The target was a UPF0033 domain-containing protein, possibly one domain of a longer chain, from a family of small proteins known for a conserved Cys-Pro motif. The binder was a 79-residue minibinder whose interface came from its first two helices.

Target sequence: MLKRKRVLSLANKVVDARGRSCPEPVMMTKVALETSSPPIEVLVDNEVAKENVTRFAKSKGFQVKVTEYDEEFKLEIV

Starting binder: NNNEIYDLDFIFFLLKTFIDEHLYLYREYGVEIDKDKVREEAKRLLDRFLKDGKITEKDFNELMDEFEKLLEEVIKKLN

Co-folded model of the target and the binder:
């Protein structure tokens, strides 16, 4: 209970874009950025989506931290 | 309405993701780029935006013209 803020501060919104074809991961990220405050987490399952979502978020002035799990990526947008 | 903030630069960013996808497959797996398929993917997305009222027919035509130029440039660099 005392760490409720810290659990929520890991991500205010999680966007699961795995299995989505382009350009859906970028569109889903845009919606999340318009409707939620960072930190926002985006899950993608390919290199192209990772690069495109990263490039999009940076173009909007955010920072992106990428964590790779085998063939999937977690993008933390702050 | 909030969807009117989809400017043409953003829409063109989305169109470029189709080229990025096909380029990745070409570079990583040797899959030849099918220009007709890429063009159809772009048209399908723009048709959706047109039907949703996010762009005009003029916007559609201008975006497709610019997309065709970019696609030709990309293919030319591969040859």
């Amino acid at each position: 209970m005392l760490k409720r803020k810290r659990v929520l501060s890991l991500a205010n919104k999680v966007v699961d874009a795995r299995g989505r074809s382009c350009p859906e991961p970028v569109m889903m990220t845009k919606v999340a950025l318009e409707t939620s405050s960072p930190p926002i987490e985006v899950l993608v399952d390919n290199e192209v989506a990772k690069e495109n979502v990263t490039r999009f978020a940076k173009s909007k002035g955010f920072q992106v931290k990428v964590t790779e799990y085998d063939e999937e990526f977690k993008l933390e947008i702050v | 309405n909030n969807n009117e903030i989809y400017d043409l630069d953003f829409i063109f960013f989305l169109l470029k993701t189709f080229i990025d996808e096909h380029l990745y497959l070409y570079r990583e797996y040797g899959v030849e780029i099918d220009k007709d398929k890429v063009r159809e993917e772009a048209k399908r997305l723009l048709d959706r935006f047109l039907k949703d009222g996010k762009i005009t027919e003029k916007d559609f035509n201008e975006l497709m013209d610019e997309f065709e130029k970019l696609l030709e440039e990309v293919i030319k660099k591969l040859n």

The site on the target combined a loop, Cys22 and Pro23, with two helical stretches: Glu24, Val26, Met27 and Lys30 on one, and Glu47, Val48, Asn52, Arg55 and Phe56 on the other. It therefore offered a greasy center with charged and polar residues around it. All structures and binding effects described here were computed, and only experiments could confirm them.

The first variant was F10D/T17M/D20M/E21L, all on binder helix 1. In the starting design, which served as the first baseline, Phe10 packed against target Lys30 and Phe56, Thr17 against Asn52 and Glu21 against Cys22, while Asp20 formed a salt bridge with Arg55. With these edits installed, the binder was predicted to prove far inferior, and the baseline stood. The model no longer placed it reliably, so no new contacts could be read. A likely factor was charge moving to the wrong places: an acid arrived beside Phe56 while the partner of Arg55 disappeared.

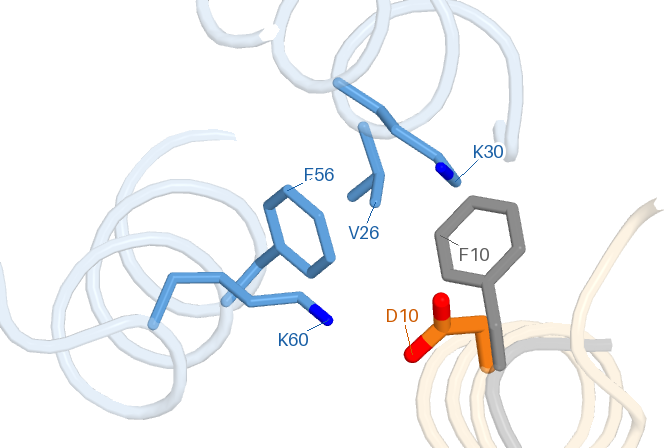
F10D near target Val26, Lys30, Phe56 and Lys60, with the old side chain gray, the new one orange and the target blue. Here and below, any dashes link polar atoms that lie close in one sampled model; the text follows the consensus of the predictions, so the two can differ.

The next variant, F13M/T17S/D20I/Y24D, returned to the same helix. Phe13 had packed on Val26, Arg55 and Phe56, and Tyr24 on Glu47 and Val48; Thr17 and Asp20 had the roles already described. The variant showed much poorer predicted binding, so the baseline was kept. Its pose was too uncertain to yield contacts. Two aromatic rings were lost together, and Asp24 would have put a negative charge near target Glu47, which probably did not help.

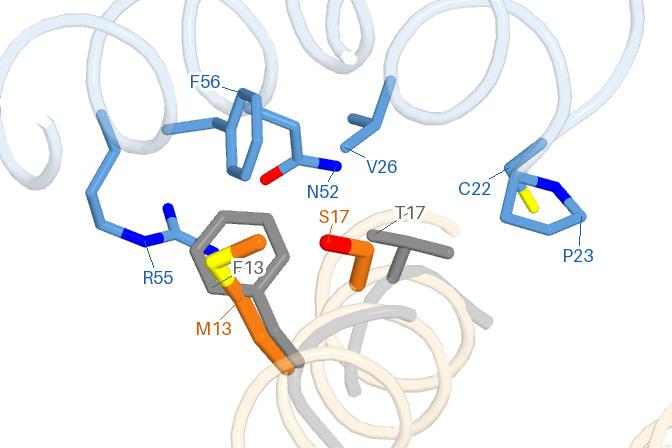
F13M and T17S, with the variant laid onto the earlier pose, near target Cys22, Pro23, Val26, Asn52, Arg55 and Phe56.

F13L/E21M changed only two contact residues: Phe13, against Val26, Arg55 and Phe56, and Glu21, against Cys22. The comment attached to it was that it seemed, by prediction, to hurt binding badly; the baseline did not move. No dependable arrangement at the interface emerged. Leucine is greasy but has no aromatic ring, and methionine removed the acid at position 21, so either edit could have contributed.

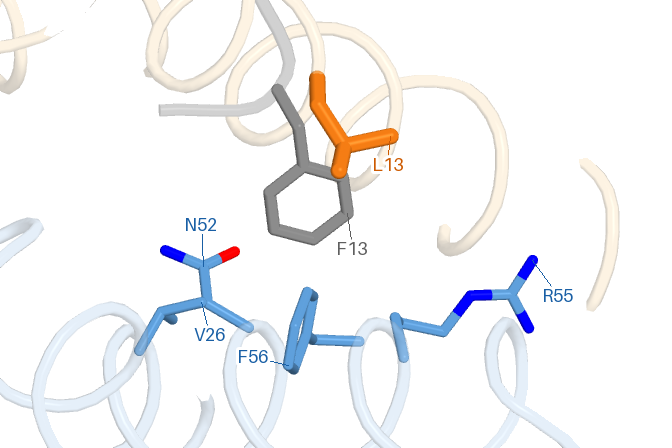
F13L beside target Val26, Asn52, Arg55 and Phe56.

R39L/K77E lay away from the interface, on helices 2 and 3, where neither Arg39 nor Lys77 had a steady contact with the target. With the pair installed, the binder was predicted to prove superior, and it became the baseline. Leu39 and Glu77 did not touch the target steadily either, so direct contacts do not explain the gain, and the two edits were not separated.

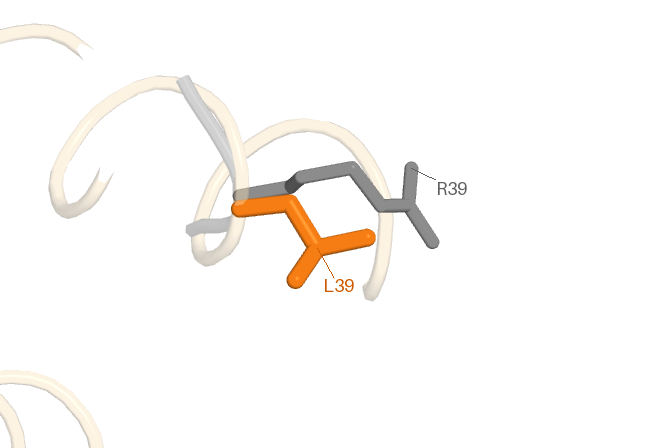
R39L on binder helix 2, with no target residue close enough to be drawn.

F13W/Y24E/L45V/R48F reached across both binding helices. Phe13 and Tyr24 kept their earlier partners, Leu45 packed on Pro23, and Arg48 formed a salt bridge with target Glu24. This variant showed far poorer predicted binding, leaving the baseline unchanged. Its contacts could not be assigned with confidence. Trp13 kept an aromatic ring but a bulkier one, while R48F gave up the positive charge facing Glu24; the combined test cannot say which edit mattered most.

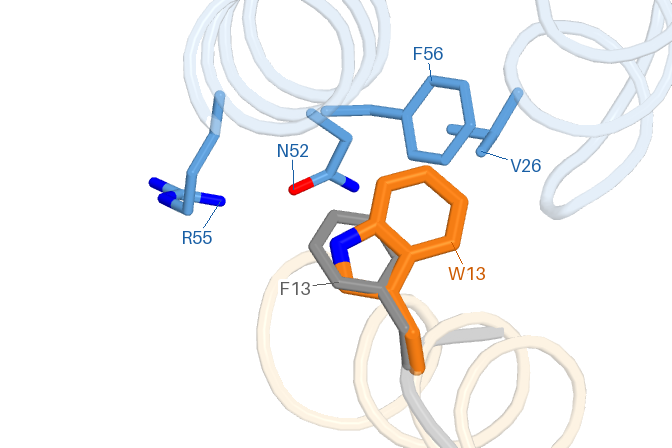
F13W, with the variant laid onto the earlier pose, near target Val26, Asn52, Arg55 and Phe56.

I5L/K76A involved a loop residue and a helix 3 residue, neither in steady contact with the target. The comment here was that the pair seemed not to matter for predicted binding, and the baseline was retained. Leu5 and Ala76 also stayed clear of the target, which fits the near-neutral result.

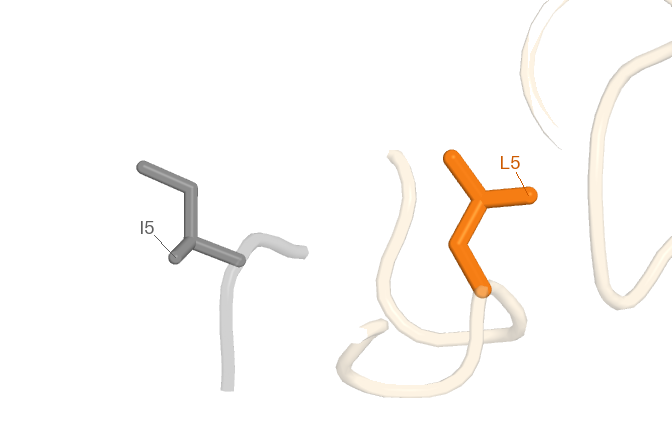
I5L in the binder's loop, with the old binder laid onto the new pose and no target residue close enough to be drawn.

F13H/E21N again paired the residue packed on Val26, Arg55 and Phe56 with the one against Cys22. With both edits in place, the binder was predicted to prove much inferior, and the baseline was not replaced. The model settled on no reliable pose. Histidine is more polar than phenylalanine and so probably suited the greasy surface less well, while asparagine lacked glutamate's charge.

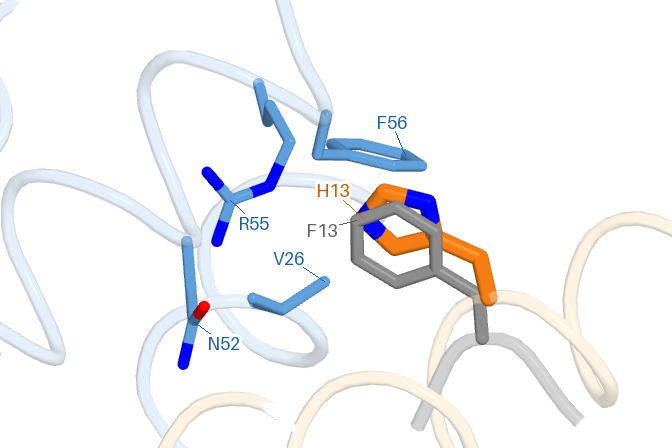
F13H beside target Val26, Asn52, Arg55 and Phe56.

In F10I/T17R, the first edit replaced an aromatic residue that, in the current baseline, touched Met27 as well as Lys30 and Phe56. The second replaced Thr17, which packed on Asn52. The variant showed far poorer predicted binding, and the baseline held. Its new contacts were not trustworthy. Isoleucine kept the greasy character but not the ring, and arginine brought bulk and charge to a position that had held a small side chain; the loss may reflect either.

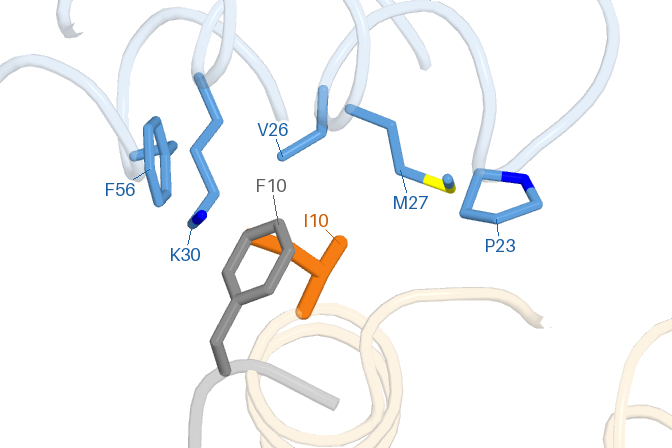
F10I near target Pro23, Val26, Met27, Lys30 and Phe56.

E4P/I5L/I11V/H22G altered two loop residues and two on helix 1. None of the originals had a steady contact with the target. The comment was that the set seemed to help predicted binding, and it was carried forward as the new baseline. The replacements made no steady contacts themselves, but Thr17, which was not edited, now packed on Cys22 as well as Asn52. That may account for part of the gain, though the contacts do not show which edit caused it.

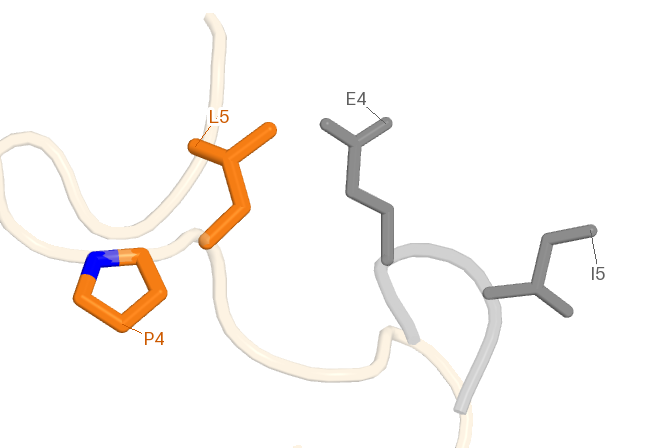
E4P and I5L, with the old binder laid onto the new pose and no target residue close enough to be drawn.

D20N/F60K changed the partner of Arg55 and a helix 3 residue with no steady target contact. With the two installed, the binder was predicted to prove about equivalent, so the baseline was left as it was. Asn20 exchanged the salt bridge for a hydrogen bond to target Asn52, Lys60 remained out of contact, and Thr17 lost its packing on Cys22. The new polar contact may have offset the lost charge pairing.

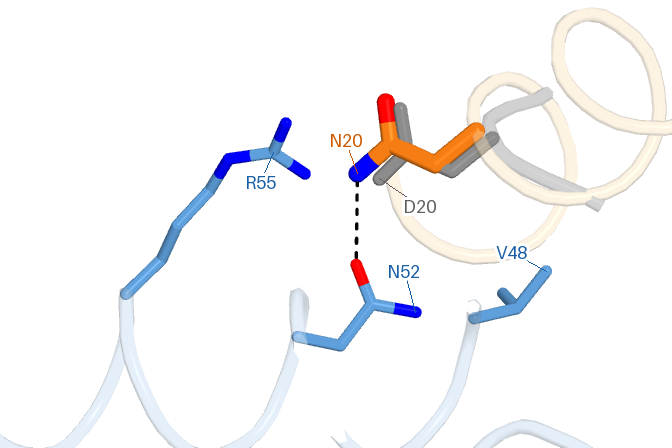
D20N near target Val48, Asn52 and Arg55.

F10Y/E21R/L45K/F49L touched four contact positions. Phe10 packed on Met27, Lys30 and Phe56, Glu21 on Cys22, Leu45 on Pro23, and Phe49 on Met27. The variant showed much poorer predicted binding, and the baseline stayed. No firm pose survived from which to read contacts. Lys45 put a charge where a greasy side chain had met proline, a plausible contributor among four simultaneous edits.

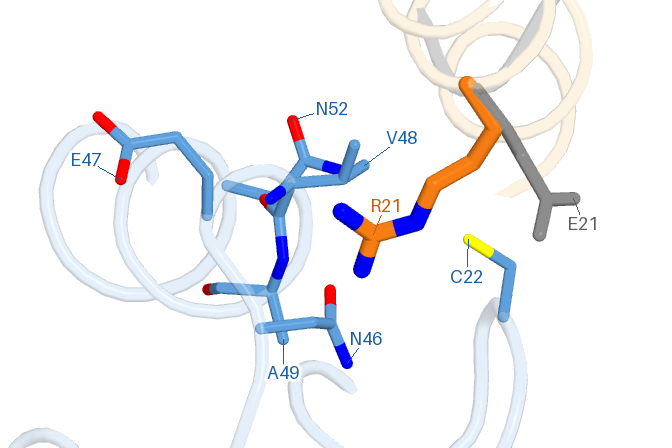
E21R, with the variant laid onto the earlier pose, near target Cys22, Asn46, Glu47, Val48, Ala49 and Asn52.

F10E/F13Y/T17I/Y24N replaced three aromatic residues and Thr17, which in this baseline packed on both Cys22 and Asn52. Phe10, Phe13 and Tyr24 held the contacts given above. The comment was that the set seemed to hurt predicted binding severely, so the baseline went on unchanged. The interface could not be modelled with confidence. Glu10 would have placed a charge against Met27 and Phe56, and Asn24 lacked the ring that had packed on Glu47 and Val48.

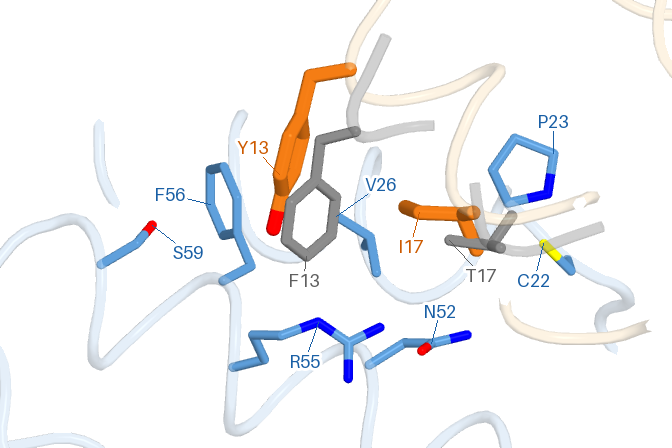
F13Y and T17I near target Cys22, Pro23, Val26, Asn52, Arg55, Phe56 and Ser59.

F18L/E21A/L45F/R48I affected the region around the target loop. Phe18 packed on Cys22 and Pro23, Glu21 on Cys22, and Leu45 on Pro23, while Arg48 was paired with Glu24. With this set installed, the binder was predicted to prove far inferior, and the baseline remained. Here the new contacts could be read: Leu18 kept Cys22 but lost Pro23, Ala21 had only slight contact with Cys22 and Val48, Phe45 packed on both loop residues, and Ile48 touched nothing steadily. Phe13 also lost Arg55, and Leu14 lost Met27. The added packing from Phe45 apparently did not make up for these losses.

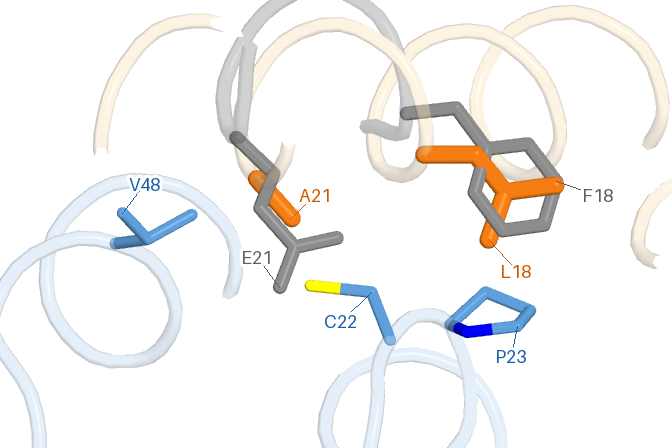
F18L and E21A near target Cys22, Pro23 and Val48.

F18A/F49H changed one aromatic residue on each binding helix: Phe18 against Cys22 and Pro23, and Phe49 against Met27. The variant showed far poorer predicted binding, with no change of baseline. Its pose was unreliable. Alanine is too small to fill the space of a phenylalanine, and histidine is more polar, so both edits probably weakened greasy packing.

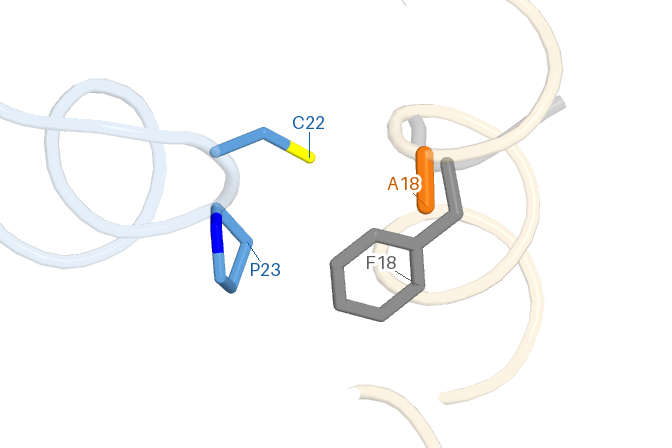
F18A beside target Cys22 and Pro23.

F18M/E21L exchanged the phenylalanine on Cys22 and Pro23 and the glutamate on Cys22 for flexible or greasy side chains. The comment was that the pair seemed to hurt predicted binding greatly, and the baseline was not displaced. Met18 made only faint contact with the two loop residues. Leu21 packed on Cys22 and Val48, yet Thr17 lost Cys22. Losing the ring at position 18 probably cost more than Leu21 gained.

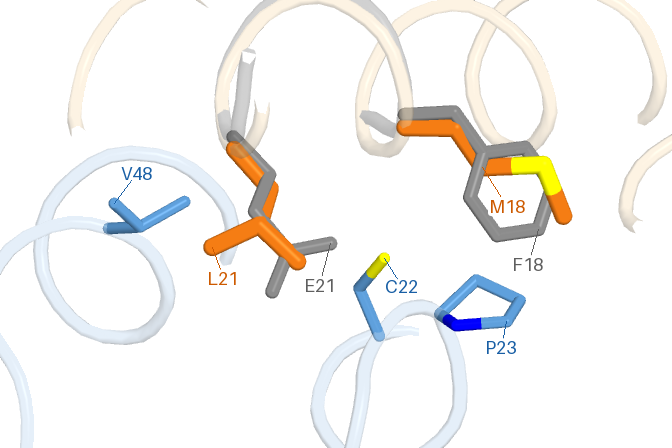
E21L and F18M near target Cys22, Pro23 and Val48.

F10Y/D20E/R48V/F49M combined two greasy contacts, Phe10 and Phe49, with two salt bridges, Asp20 to Arg55 and Arg48 to Glu24. With these edits installed, the binder was predicted to prove much inferior, so the earlier baseline continued. No contacts could be assigned securely. Glu20 preserved the negative charge, but Val48 could not replace arginine's positive one, a likely part of the loss.

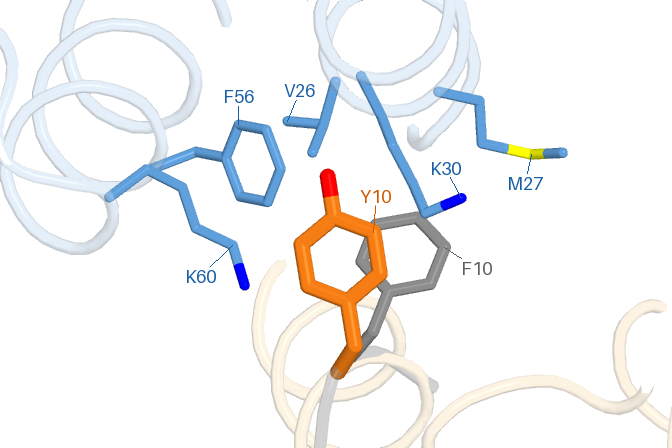
F10Y, with the variant laid onto the earlier pose, near target Val26, Met27, Lys30, Phe56 and Lys60.

F13Y/L14M/E21K/Y24L included Leu14, which packed on Pro23, Val26 and Met27, along with three positions whose partners were as before. The variant showed far poorer predicted binding, and the baseline persisted. The model gave no secure placement. Lys21 reversed the charge of the original glutamate and Leu24 dropped an aromatic ring, but the shared test leaves their separate effects unknown.

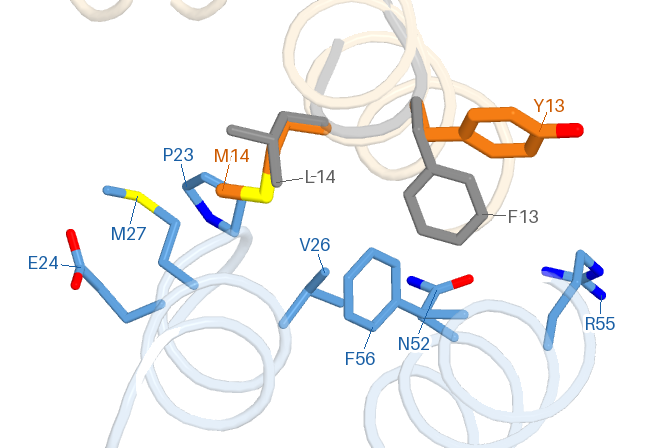
F13Y and L14M, with the variant laid onto the earlier pose, near target Pro23, Glu24, Val26, Met27, Asn52, Arg55 and Phe56.

V31I/D59E made two conservative changes, in a loop and on helix 3, at residues without steady target contacts. The comment was that they seemed not to matter for predicted binding, and the baseline was kept. Ile31 and Glu59 also stayed out of contact, consistent with so small an effect.

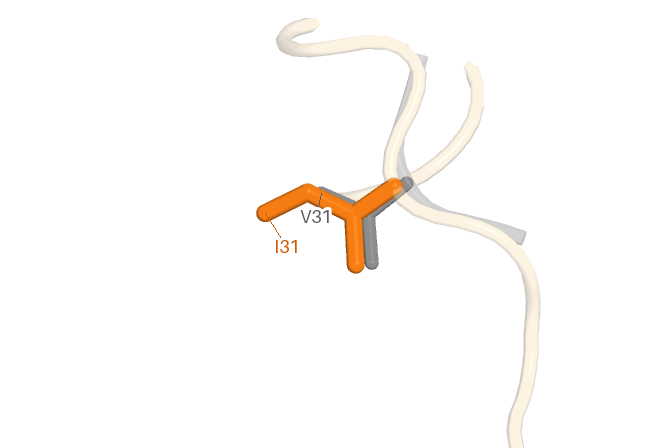
V31I in a binder loop, with no target residue close enough to be drawn.

The best design overall was therefore the baseline carrying R39L/K77E and E4P/I5L/I11V/H22G, predicted to bind better than the starting binder.

Final binder: NNNPLYDLDFVFFLLKTFIDEGLYLYREYGVEIDKDKVLEEAKRLLDRFLKDGKITEKDFNELMDEFEKLLEEVIKELN

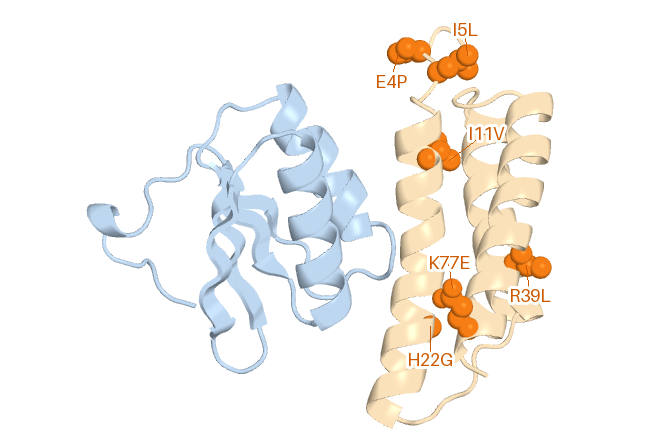
The whole final complex, with the target pale blue, the binder pale orange and the side chains that differ from the start shown as orange spheres.

The predictions favor a binder that covers this target's greasy center with large hydrophobic side chains. Phe10 and Phe13 did this around Val26, Met27 and Phe56, Phe18 covered Cys22 and Pro23, and Phe49 met Met27. Every replacement tried at these four positions came in a variant that ranked far worse, including tyrosine at 10 and 13 and tryptophan at 13. Leu14 and Leu45 added greasy contacts, and Tyr24 supplied a ring against Glu47 and Val48. Around that center, Arg48 suited Glu24, and no variant without its positive charge held up. Asp20 suited Arg55, though asparagine appeared tolerable there. A small threonine at 17 and an acid at 21 are also the safer choices.

These lessons keep some doubt, because contact residues were always changed in company and no single edit was isolated. What to avoid, on present evidence, is charge or small side chains in the greasy center, loss of the positive charge facing Glu24, and several contact changes at once. Both predicted gains came from edits outside the direct interface, so the predictions favor keeping the contact residues fixed and exploring the positions around them.